User: The target is a DUF4242 domain-containing protein from Campylobacterales, and the binder is a nanobody.

Target sequence: MTQLKNISNFVGMEFATFKLKEGITEETMLQIINEVDKNFLQKEEGFLGHCTLKGNDGVYADVAFATTQEKAQEICAKWMENDLALKYIELIDESSVNMTFWNRIK

Starting nanobody: EVQLVESGGGLVQPGRSLTLSCAASGFISDLDIMGWYRQAPGKQRELVAAIFFVVTSYADSVKGRFTISRDNAKNSIYLQMNSLRPEDTALYYCARVRSLKNLGGAVWGQGTQVTVSS

Predicted complex (target, then binder):
């Protein structure tokens, strides 16, 4: 679990909701998320942390905080080339995904 | 299963524009990386442009001239090619990939020929 520290000055936020593929456990997802945090996200300039949330009916959310929306989008662009990110994406039911970017206004 | 069909290729004069289309016959998600690749005779297939969610990436040789876009309602991906040059001549492929560095498991279209000559 990535700690939410240093987010008091976030400006950019990615908000994604999704379900896991049938047969994929929450434990497996969390193990992959932790690996991605350690080996990719913590190394990225402007990344402040993220929060994995569990909702109703098997829905999850990932809320990522960055110093700017541009930095959040740049991290997303590097995602396209990262094998650990691929492992995470492969756990997700693709038809369930909704992704949005937000700017903080207060 | 996803199938991809490209269209819009043709013969054009240098400096002109073309729009390539890629129709998908299956679900394409925001998690899919959709891309346009090209292969000129005797050369390796190379990435031209990619789109992941709302984030785009371009080969240096096409930046400022080509634009990739996505229309989820039409389940289609487009490549707007402006200021075409003879070196843009190639067979252009639409692809669904999971990684730009690992093309294992990629889905490819049949390709559409673009020829730029006087």
């Amino acid at each position: 679990m990535t700690q939410l520290k240093n987010i008091s000055n976030f400006v950019g936020m990615e908000f994604a909701t999704f379900k896991l593929k049938e047969g994929i456990t929450e434990e497996t997802m969390l193990q992959i998320i932790n690996e991605v945090d350690k080996n990719f996200l913590q190394k990225e300039e402007g990344f402040l942390g993220h929060c994995t949330l569990k909702g109703n009916d098997g829905v999850y959310a990932d809320v990522a905080f960055a110093t700017t929306q541009e930095k959040a989008q740049e991290i997303c662009a590097k995602w396209m080339e990262n094998d650990l990110a691929l492992k995470y994406i492969e756990l997700i039911d693709e038809s369930s995904v909704n992704m949005t970017f937000w700017n903080r206004i207060k | 299963e996803v199938q991809l069909v490209e269209s819009g290729g043709g013969l054009v004069q240098p400096g002109r524009s073309l729009t390539l289309s890629c129709a998908a016959s299956g679900f394409i998600s925001d998690l899919d990386i959709m891309g346009w690749y090209r292969q000129a005779p005797g050369k390796q297939r190379e990435l031209v442009a990619a789109i992941f969610f709302v984030v785009t990436s371009y080969a240096d040789s096409v930046k400022g001239r080509f634009t990739i876009s996505r229309d989820n309602a039409k389940n289609s991906i487009y490549l707007q090619m402006n200021s075409l040059r003879p070196e843009d001549t190639a067979l252009y492929y639409c692809a669904r990939v999971r990684s730009l560095k690992n093309l294992g498991g990629a889905v490819w279209g049949q390709g559409t020929q673009v020829t730029v000559s006087s």

What is the site like?

Model: It spans helices, strands and loops, mixing hydrophobic target residues such as Trp79, Met80, Met99 and Phe101 with acidic ones such as Glu81 and Glu94. Numbering is sequential along each chain, not by an antibody scheme. All structures and binding outcomes here are computed, with no experimental test.

User: Each step starts from the best design so far, the parent. The binder's Arg98, in CDR3, touches the target's Leu86 and forms a salt bridge with its Glu94. Gain, loss or no change from R98Y?

Model: A predicted loss. The model cannot place this variant reliably, so its contacts are unknown. Tyrosine is neutral, and giving up the salt bridge is the likely cost.

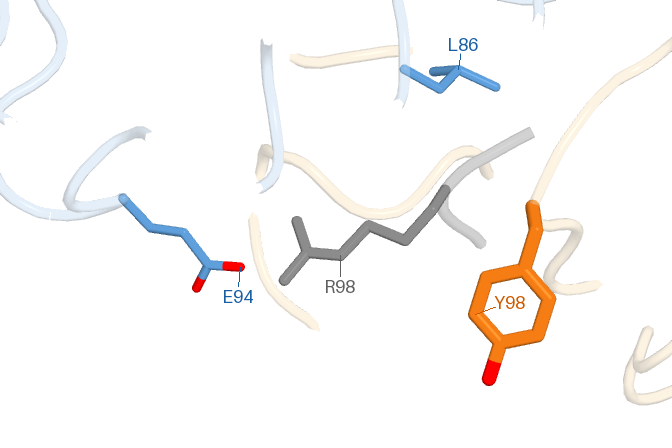
R98Y is shown with the old side chain in gray, the new one in orange and the target's Leu86 and Glu94 in blue. Here and below, any dashes link polar atoms that lie close in one sampled model; only those that persist from model to model count as bonds in the text.

User: Is binding preserved if the same arginine gives way to tryptophan, in R98W?

Model: No, it's predicted to be reduced, again without a dependable bound structure. A larger ring apparently cannot make up for the missing charge near the target's Glu94.

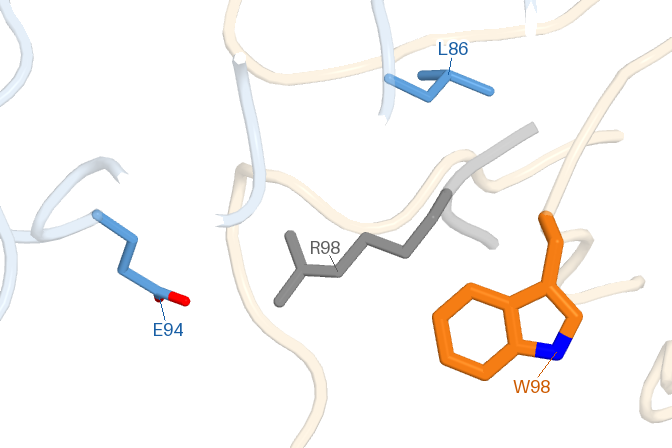
R98W is shown with the target's Leu86 and Glu94.

User: The binder's Val55, in CDR2, rests against the target's helical Gln73, Cys76 and Ala77. In what direction, if any, would V55I together with R98E move binding?

Model: Downward, in the prediction, with no trustworthy arrangement to inspect. Glutamate may repel the target's Glu94, and isoleucine may crowd the helix, but the two effects cannot be separated.

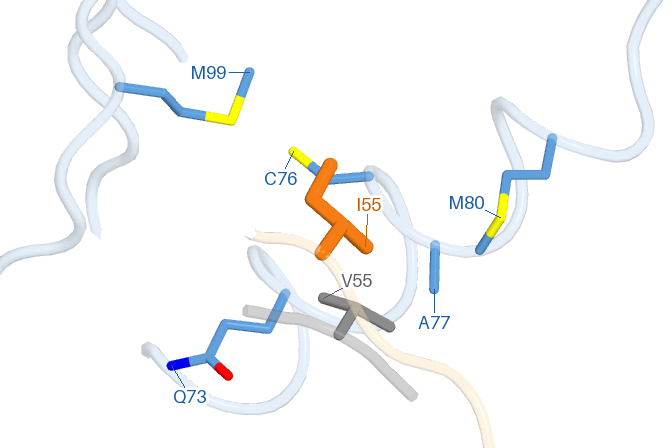
V55I is shown with the target's Gln73, Cys76, Ala77, Met80 and Met99.

User: The binder's Lys101, in CDR3, lies against the target's Glu81. What happens to binding if we go with K101D?

Model: Predicted binding gets weaker, and the nanobody's placement becomes uncertain. Putting a negative charge beside the target's Glu81 plausibly turns attraction into repulsion.

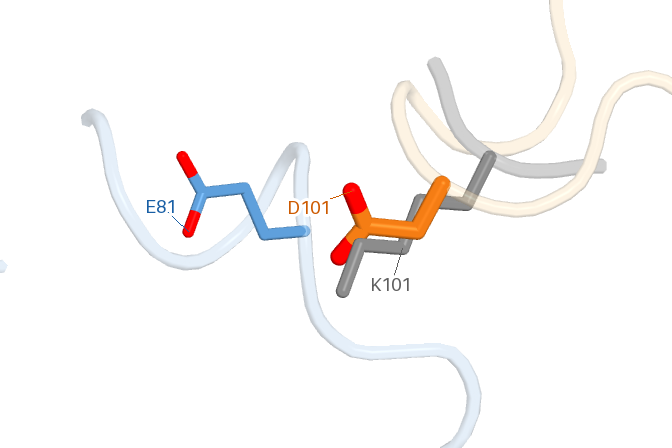
K101D is shown with the target's Glu81.

User: The binder's Asp30, in CDR1, only grazes the target's Met99. Does the D30S variant bind less well than the parent?

Model: No, it's predicted to bind about as well, and the parent stays. Serine brushes the target's Val97, while the binder's Phe53 loses contact with the target's Thr100. Trading one marginal contact for another seems to matter little.

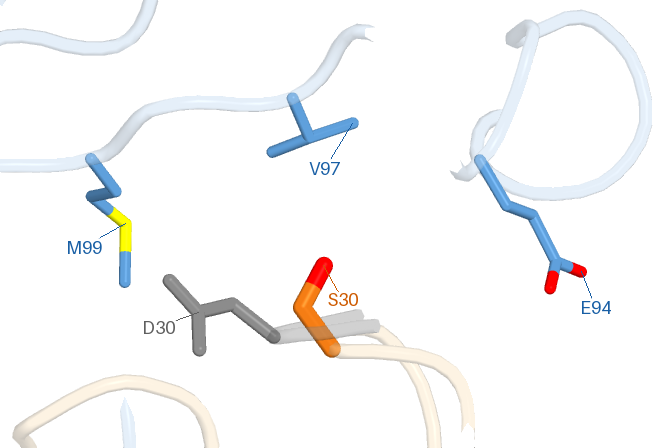
D30S is shown with the target's Glu94, Val97 and Met99.

User: In CDR2, the binder's Val54 meets the target's Phe101, next to Val55 on the helix. Is V54D with V55N an upgrade or a downgrade?

Model: A predicted downgrade, with no convincing complex. Polar groups are costly to withdraw from water unless they find partners, which could explain it, though either swap might be responsible.

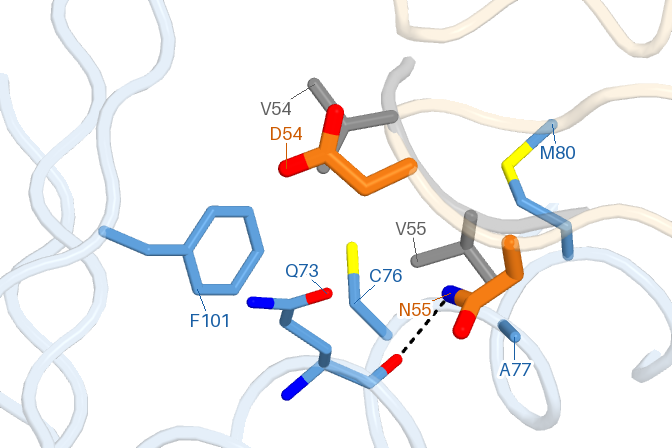
V54D and V55N are shown with the target's Gln73, Cys76, Ala77, Met80 and Phe101.

User: The binder's Val55 still contacts the target's Gln73, Cys76 and Ala77. Gain, loss or no change from V55T?

Model: A predicted gain, making this the new parent. Threonine stays against the target's Cys76 and hydrogen bonds to its Gln73 backbone. The binder's Val54 gains a backbone hydrogen bond to that glutamine, and its Phe53 reaches the target's Glu14 and Cys76. Replacing a methyl with a smaller hydroxyl may let the loop settle closer.

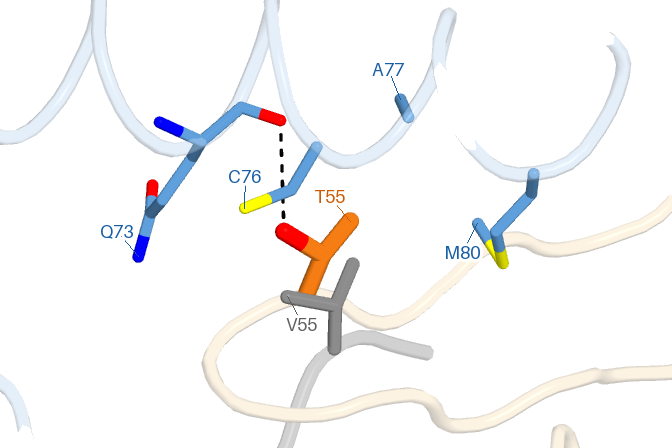
V55T is shown with the target's Gln73, Cys76, Ala77 and Met80.

User: In this parent, the binder's Asp30 leans on the target's Met99 and hydrogen bonds to its backbone. Is binding preserved in the D30V variant?

Model: No, modelled binding is reduced. Valine touches the target's Val97 and Met99, but its side chain cannot hydrogen bond. The binder's Ser29 also loses a bond to the target's Glu94 backbone, and the binder's Phe53 leaves the target's Glu14 and Cys76. Since serine is tolerated in the starting design, this position probably prefers a polar residue.

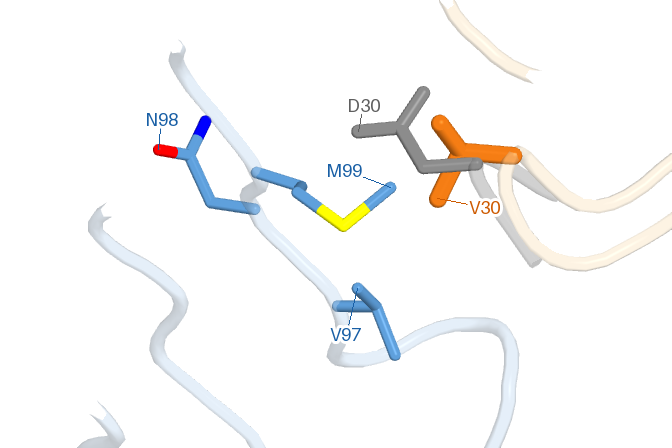
D30V is shown with the target's Val97, Asn98 and Met99.

User: Back to the binder's Lys101, beside the target's Glu81. In what direction, if any, would K101R move binding?

Model: Predicted binding stays put, so the parent keeps lysine. Arginine touches the same glutamate, and retaining the positive charge may be enough. The binder's Phe53 and Val54 lose their respective links to the target's Cys76 and Gln73, a contact and a hydrogen bond, without evident cost.

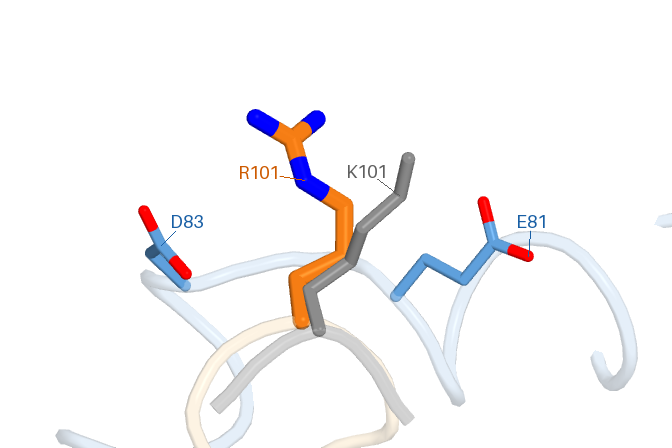
K101R is shown with the target's Glu81 and Asp83.

User: The binder's Thr55 hydrogen bonds to the target's Gln73 backbone and touches its Cys76. Is T55A an upgrade or a downgrade?

Model: A predicted upgrade, and it becomes the parent. Alanine nestles against the target's Gln73, Cys76 and Ala77, although the hydrogen bonds from binder positions 54 and 55 are gone. This suggests that small size matters more than hydrogen bonding so close to the helix.

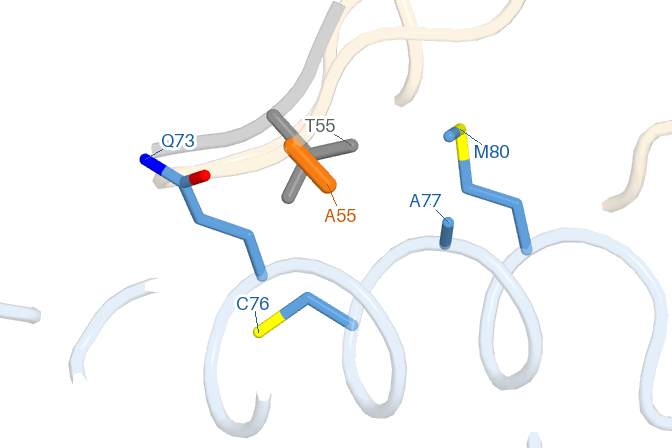
T55A is shown with the target's Gln73, Cys76, Ala77 and Met80.

User: The binder's Phe52, in CDR2, sits against the target's Cys76, Trp79 and Met80. What happens if we combine F52W with K101R, beside the target's Glu81?

Model: Nothing really; predicted binding is roughly unchanged, and neither swap is kept. Tryptophan retains those contacts and adds the target's Met99, while arginine still meets its Glu81. The larger ring seems to fit, but its own contribution is not isolated.

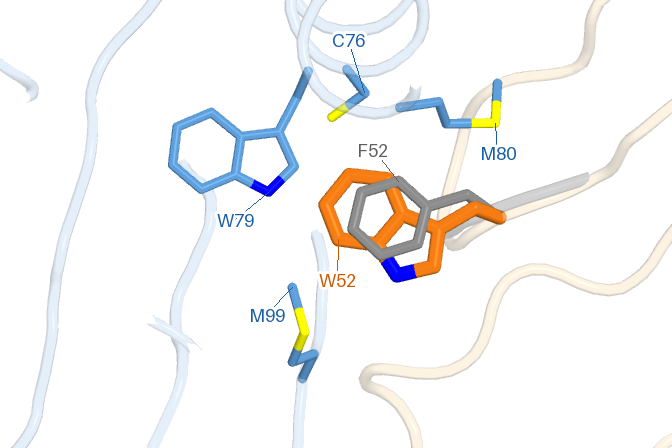
F52W is shown with the target's Cys76, Trp79, Met80 and Met99.

User: The binder's Ser57, in CDR2, just skims the target's Met80, while its Asp30 bonds to the target's Met99 backbone. Does D30S with S57K bind less well than the parent?

Model: No, about as well in the prediction, so the parent stands. Lysine forms a salt bridge with the target's Glu81, and serine contacts its Val97 instead of Met99. The binder's Ser29 loses its bond to the target's Glu94, and the binder's Ala55 parts from the target's Gln73. Gains and losses may cancel.

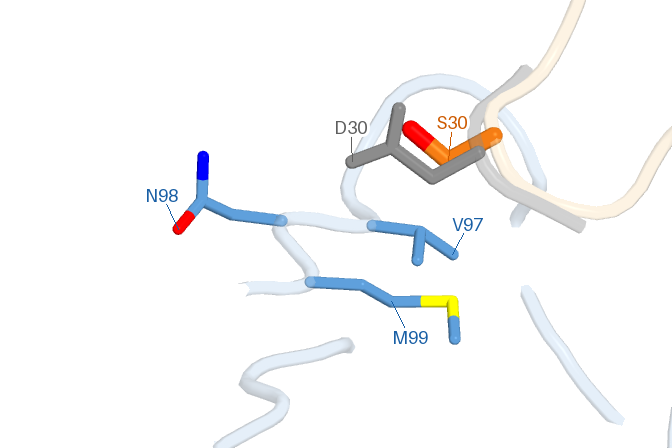
D30S is shown with the target's Val97, Asn98 and Met99.

User: The binder's Ala55 touches the target's Gln73, Cys76 and Ala77, with the binder's Ser57 near the target's Met80. Gain, loss or no change from A55I plus S57I?

Model: A large predicted loss, with no reliable placement. Crowding by isoleucine would fit the trend toward small residues at binder position 55, but S57I may contribute too.

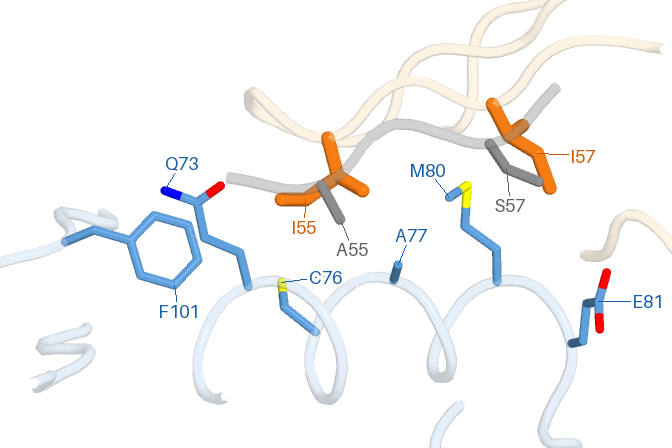
A55I and S57I are shown with the target's Gln73, Cys76, Ala77, Met80, Glu81 and Phe101.

User: The binder's Ile33, in CDR1, contacts the target's Met80. Is binding preserved in the I33L variant?

Model: No, it's predicted to be sharply reduced, and there is no dependable structure to show why. Leucine has the same size but branches farther from the backbone, so exact shape may matter, either against the target or in supporting the binder's loops.

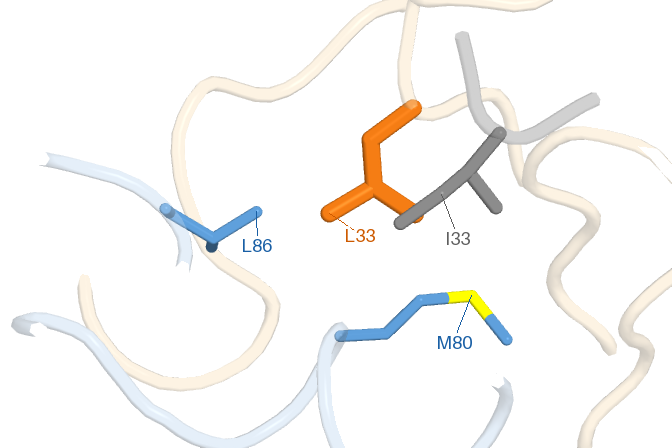
I33L is shown with the target's Met80 and Leu86.

User: The binder's Phe52 still covers the target's Cys76, Trp79 and Met80. In what direction, if any, would F52P move binding?

Model: Steeply downward, by prediction, leaving the bound arrangement unresolved. Proline removes the aromatic ring and restricts the backbone, so it could both uncover the hydrophobic patch and distort CDR2.

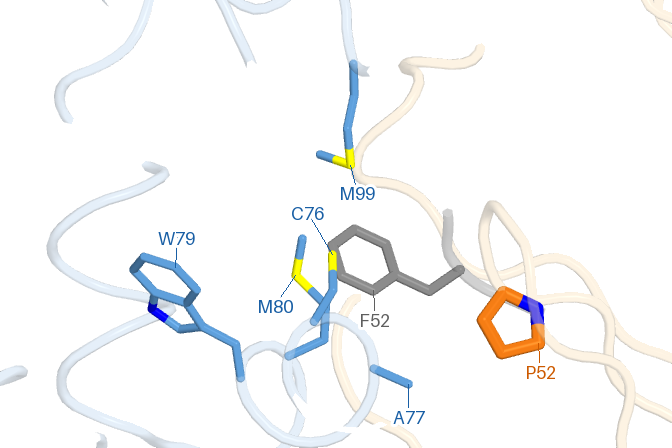
F52P is shown with the target's Cys76, Ala77, Trp79, Met80 and Met99.

User: What happens at that same patch if we go with F52Q?

Model: Predicted binding gets much weaker, again with no credible complex. Glutamine lacks proline's backbone restriction, so the loss of a large hydrophobic ring is the likelier shared cause.

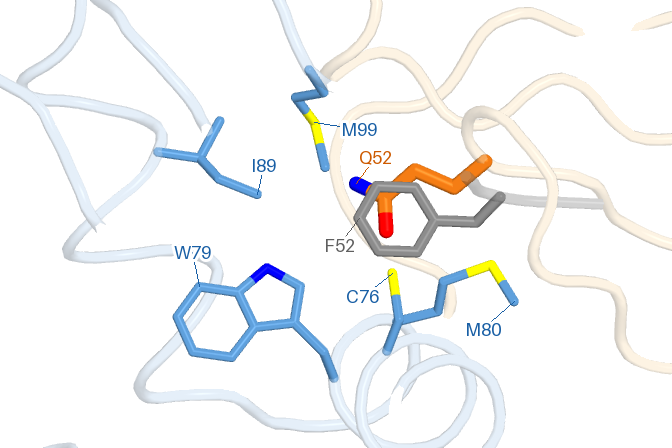
F52Q is shown with the target's Cys76, Trp79, Met80, Ile89 and Met99.

User: With the binder's Phe52 on that patch and its Ser57 grazing the target's Met80, does F52W with S57K bind less well than the parent?

Model: No, it's predicted to bind better, and both swaps carry forward. Tryptophan keeps the patch and extends to the target's Met99, while lysine lies along its Glu81 in a salt bridge. The binder's Ala55 loses touch with the target's Gln73. Broader hydrophobic cover and charge pairing plausibly help together, but neither swap is tried alone, and each gives no net gain with its earlier partner.

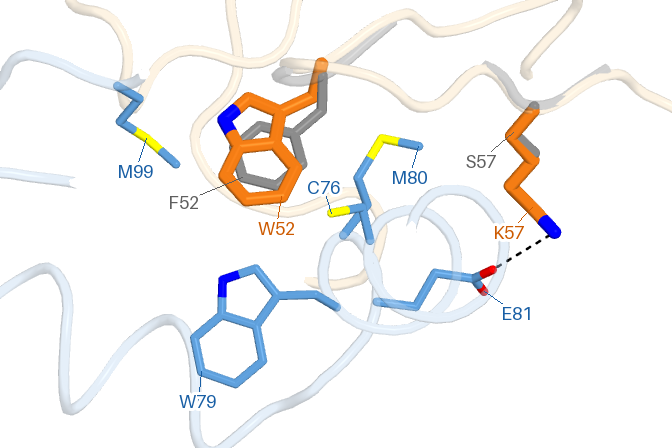
F52W and S57K are shown with the target's Cys76, Trp79, Met80, Glu81 and Met99.

User: The binder's Leu31, in CDR1, sits among the target's Ile89, Ile92, Glu94 and Val97. Is L31N an upgrade or a downgrade?

Model: A large predicted downgrade. Asparagine touches and hydrogen bonds to the target's Glu94 but abandons the hydrophobic residues. The binder's Ser29 loses its hold on that glutamate, and its Phe27 leaves the target's Ser95. New contacts from the binder's Trp52 and Phe53 to the target's Ile89 and Val97, respectively, apparently cannot replace leucine's nonpolar fit.

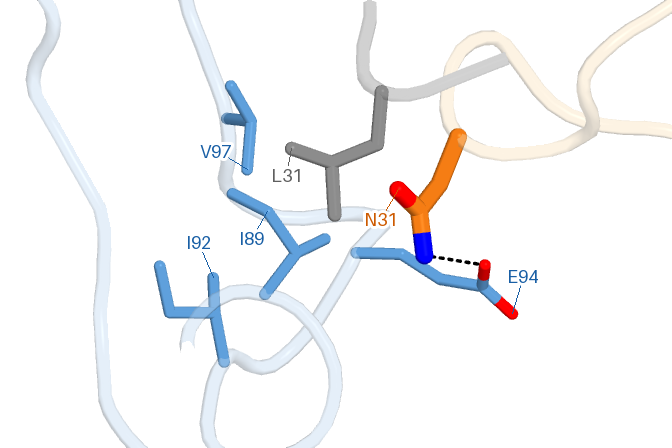
L31N is shown with the target's Ile89, Ile92, Glu94 and Val97.

User: The binder's Arg98 retains its salt bridge to the target's Glu94 in this parent. Gain, loss or no change from R98F?

Model: A large predicted loss. Phenylalanine hardly reaches the target's Leu86, and the binder's Asp32 now lies near the like-charged Glu94 of the target. The binder's Ser29 loses its hydrogen bond there, and its Asp30 loses the target's Met99. Arginine probably balances the nearby acids and helps hold CDR1 in place.

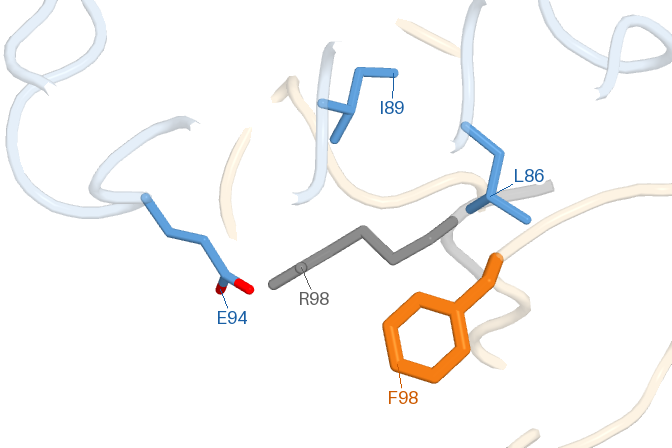
R98F is shown with the target's Leu86, Ile89 and Glu94.

User: Which design comes out best overall?

Model: The one carrying F52W, V55A and S57K relative to the start. It is predicted to bind far better than the starting nanobody, with moderate confidence in the modelled interface.

Its sequence: EVQLVESGGGLVQPGRSLTLSCAASGFISDLDIMGWYRQAPGKQRELVAAIWFVATKYADSVKGRFTISRDNAKNSIYLQMNSLRPEDTALYYCARVRSLKNLGGAVWGQGTQVTVSS

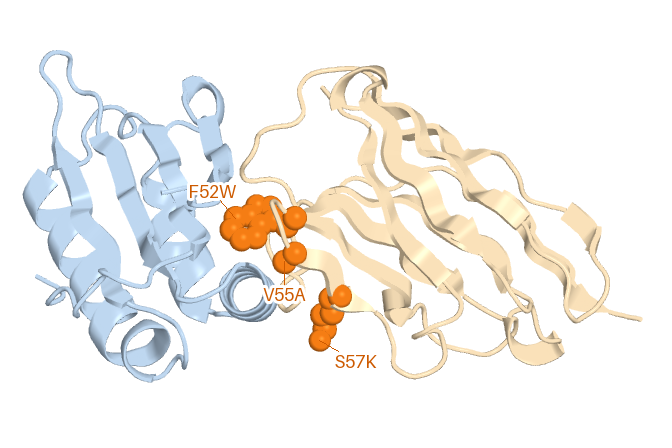
The whole final complex is shown with the target in pale blue, the binder in pale orange and the side chains that differ from the start as orange spheres.

User: So what does this target want from a binder?

Model: The predictions favor a closely fitted hydrophobic center. On the binder, that means a large aromatic at 52 over the target's Cys76, Trp79 and Met80, leucine at 31 among its Ile89, Ile92 and Val97, and isoleucine at 33 against its Met80. The binder's Phe53 and Val54 cover the strand around the target's Phe101, though neither is changed alone. Binder position 55 does best small, with alanine ahead of threonine and threonine ahead of valine.

Around that center, they favor positive charges facing the target's acids: the binder's Arg98 for Glu94, and lysine or arginine at 101 for Glu81. Lysine at binder position 57 reaches the same Glu81 and is favored alongside Trp52, while position 30 appears to suit a small polar residue.

They argue against aromatics at binder position 98, acids facing either glutamate, valine at 30, and probably bulk at 55. They also disfavor altering the branching at 33, removing the ring at 52, or trading the hydrophobic fit at 31 for a hydrogen bond.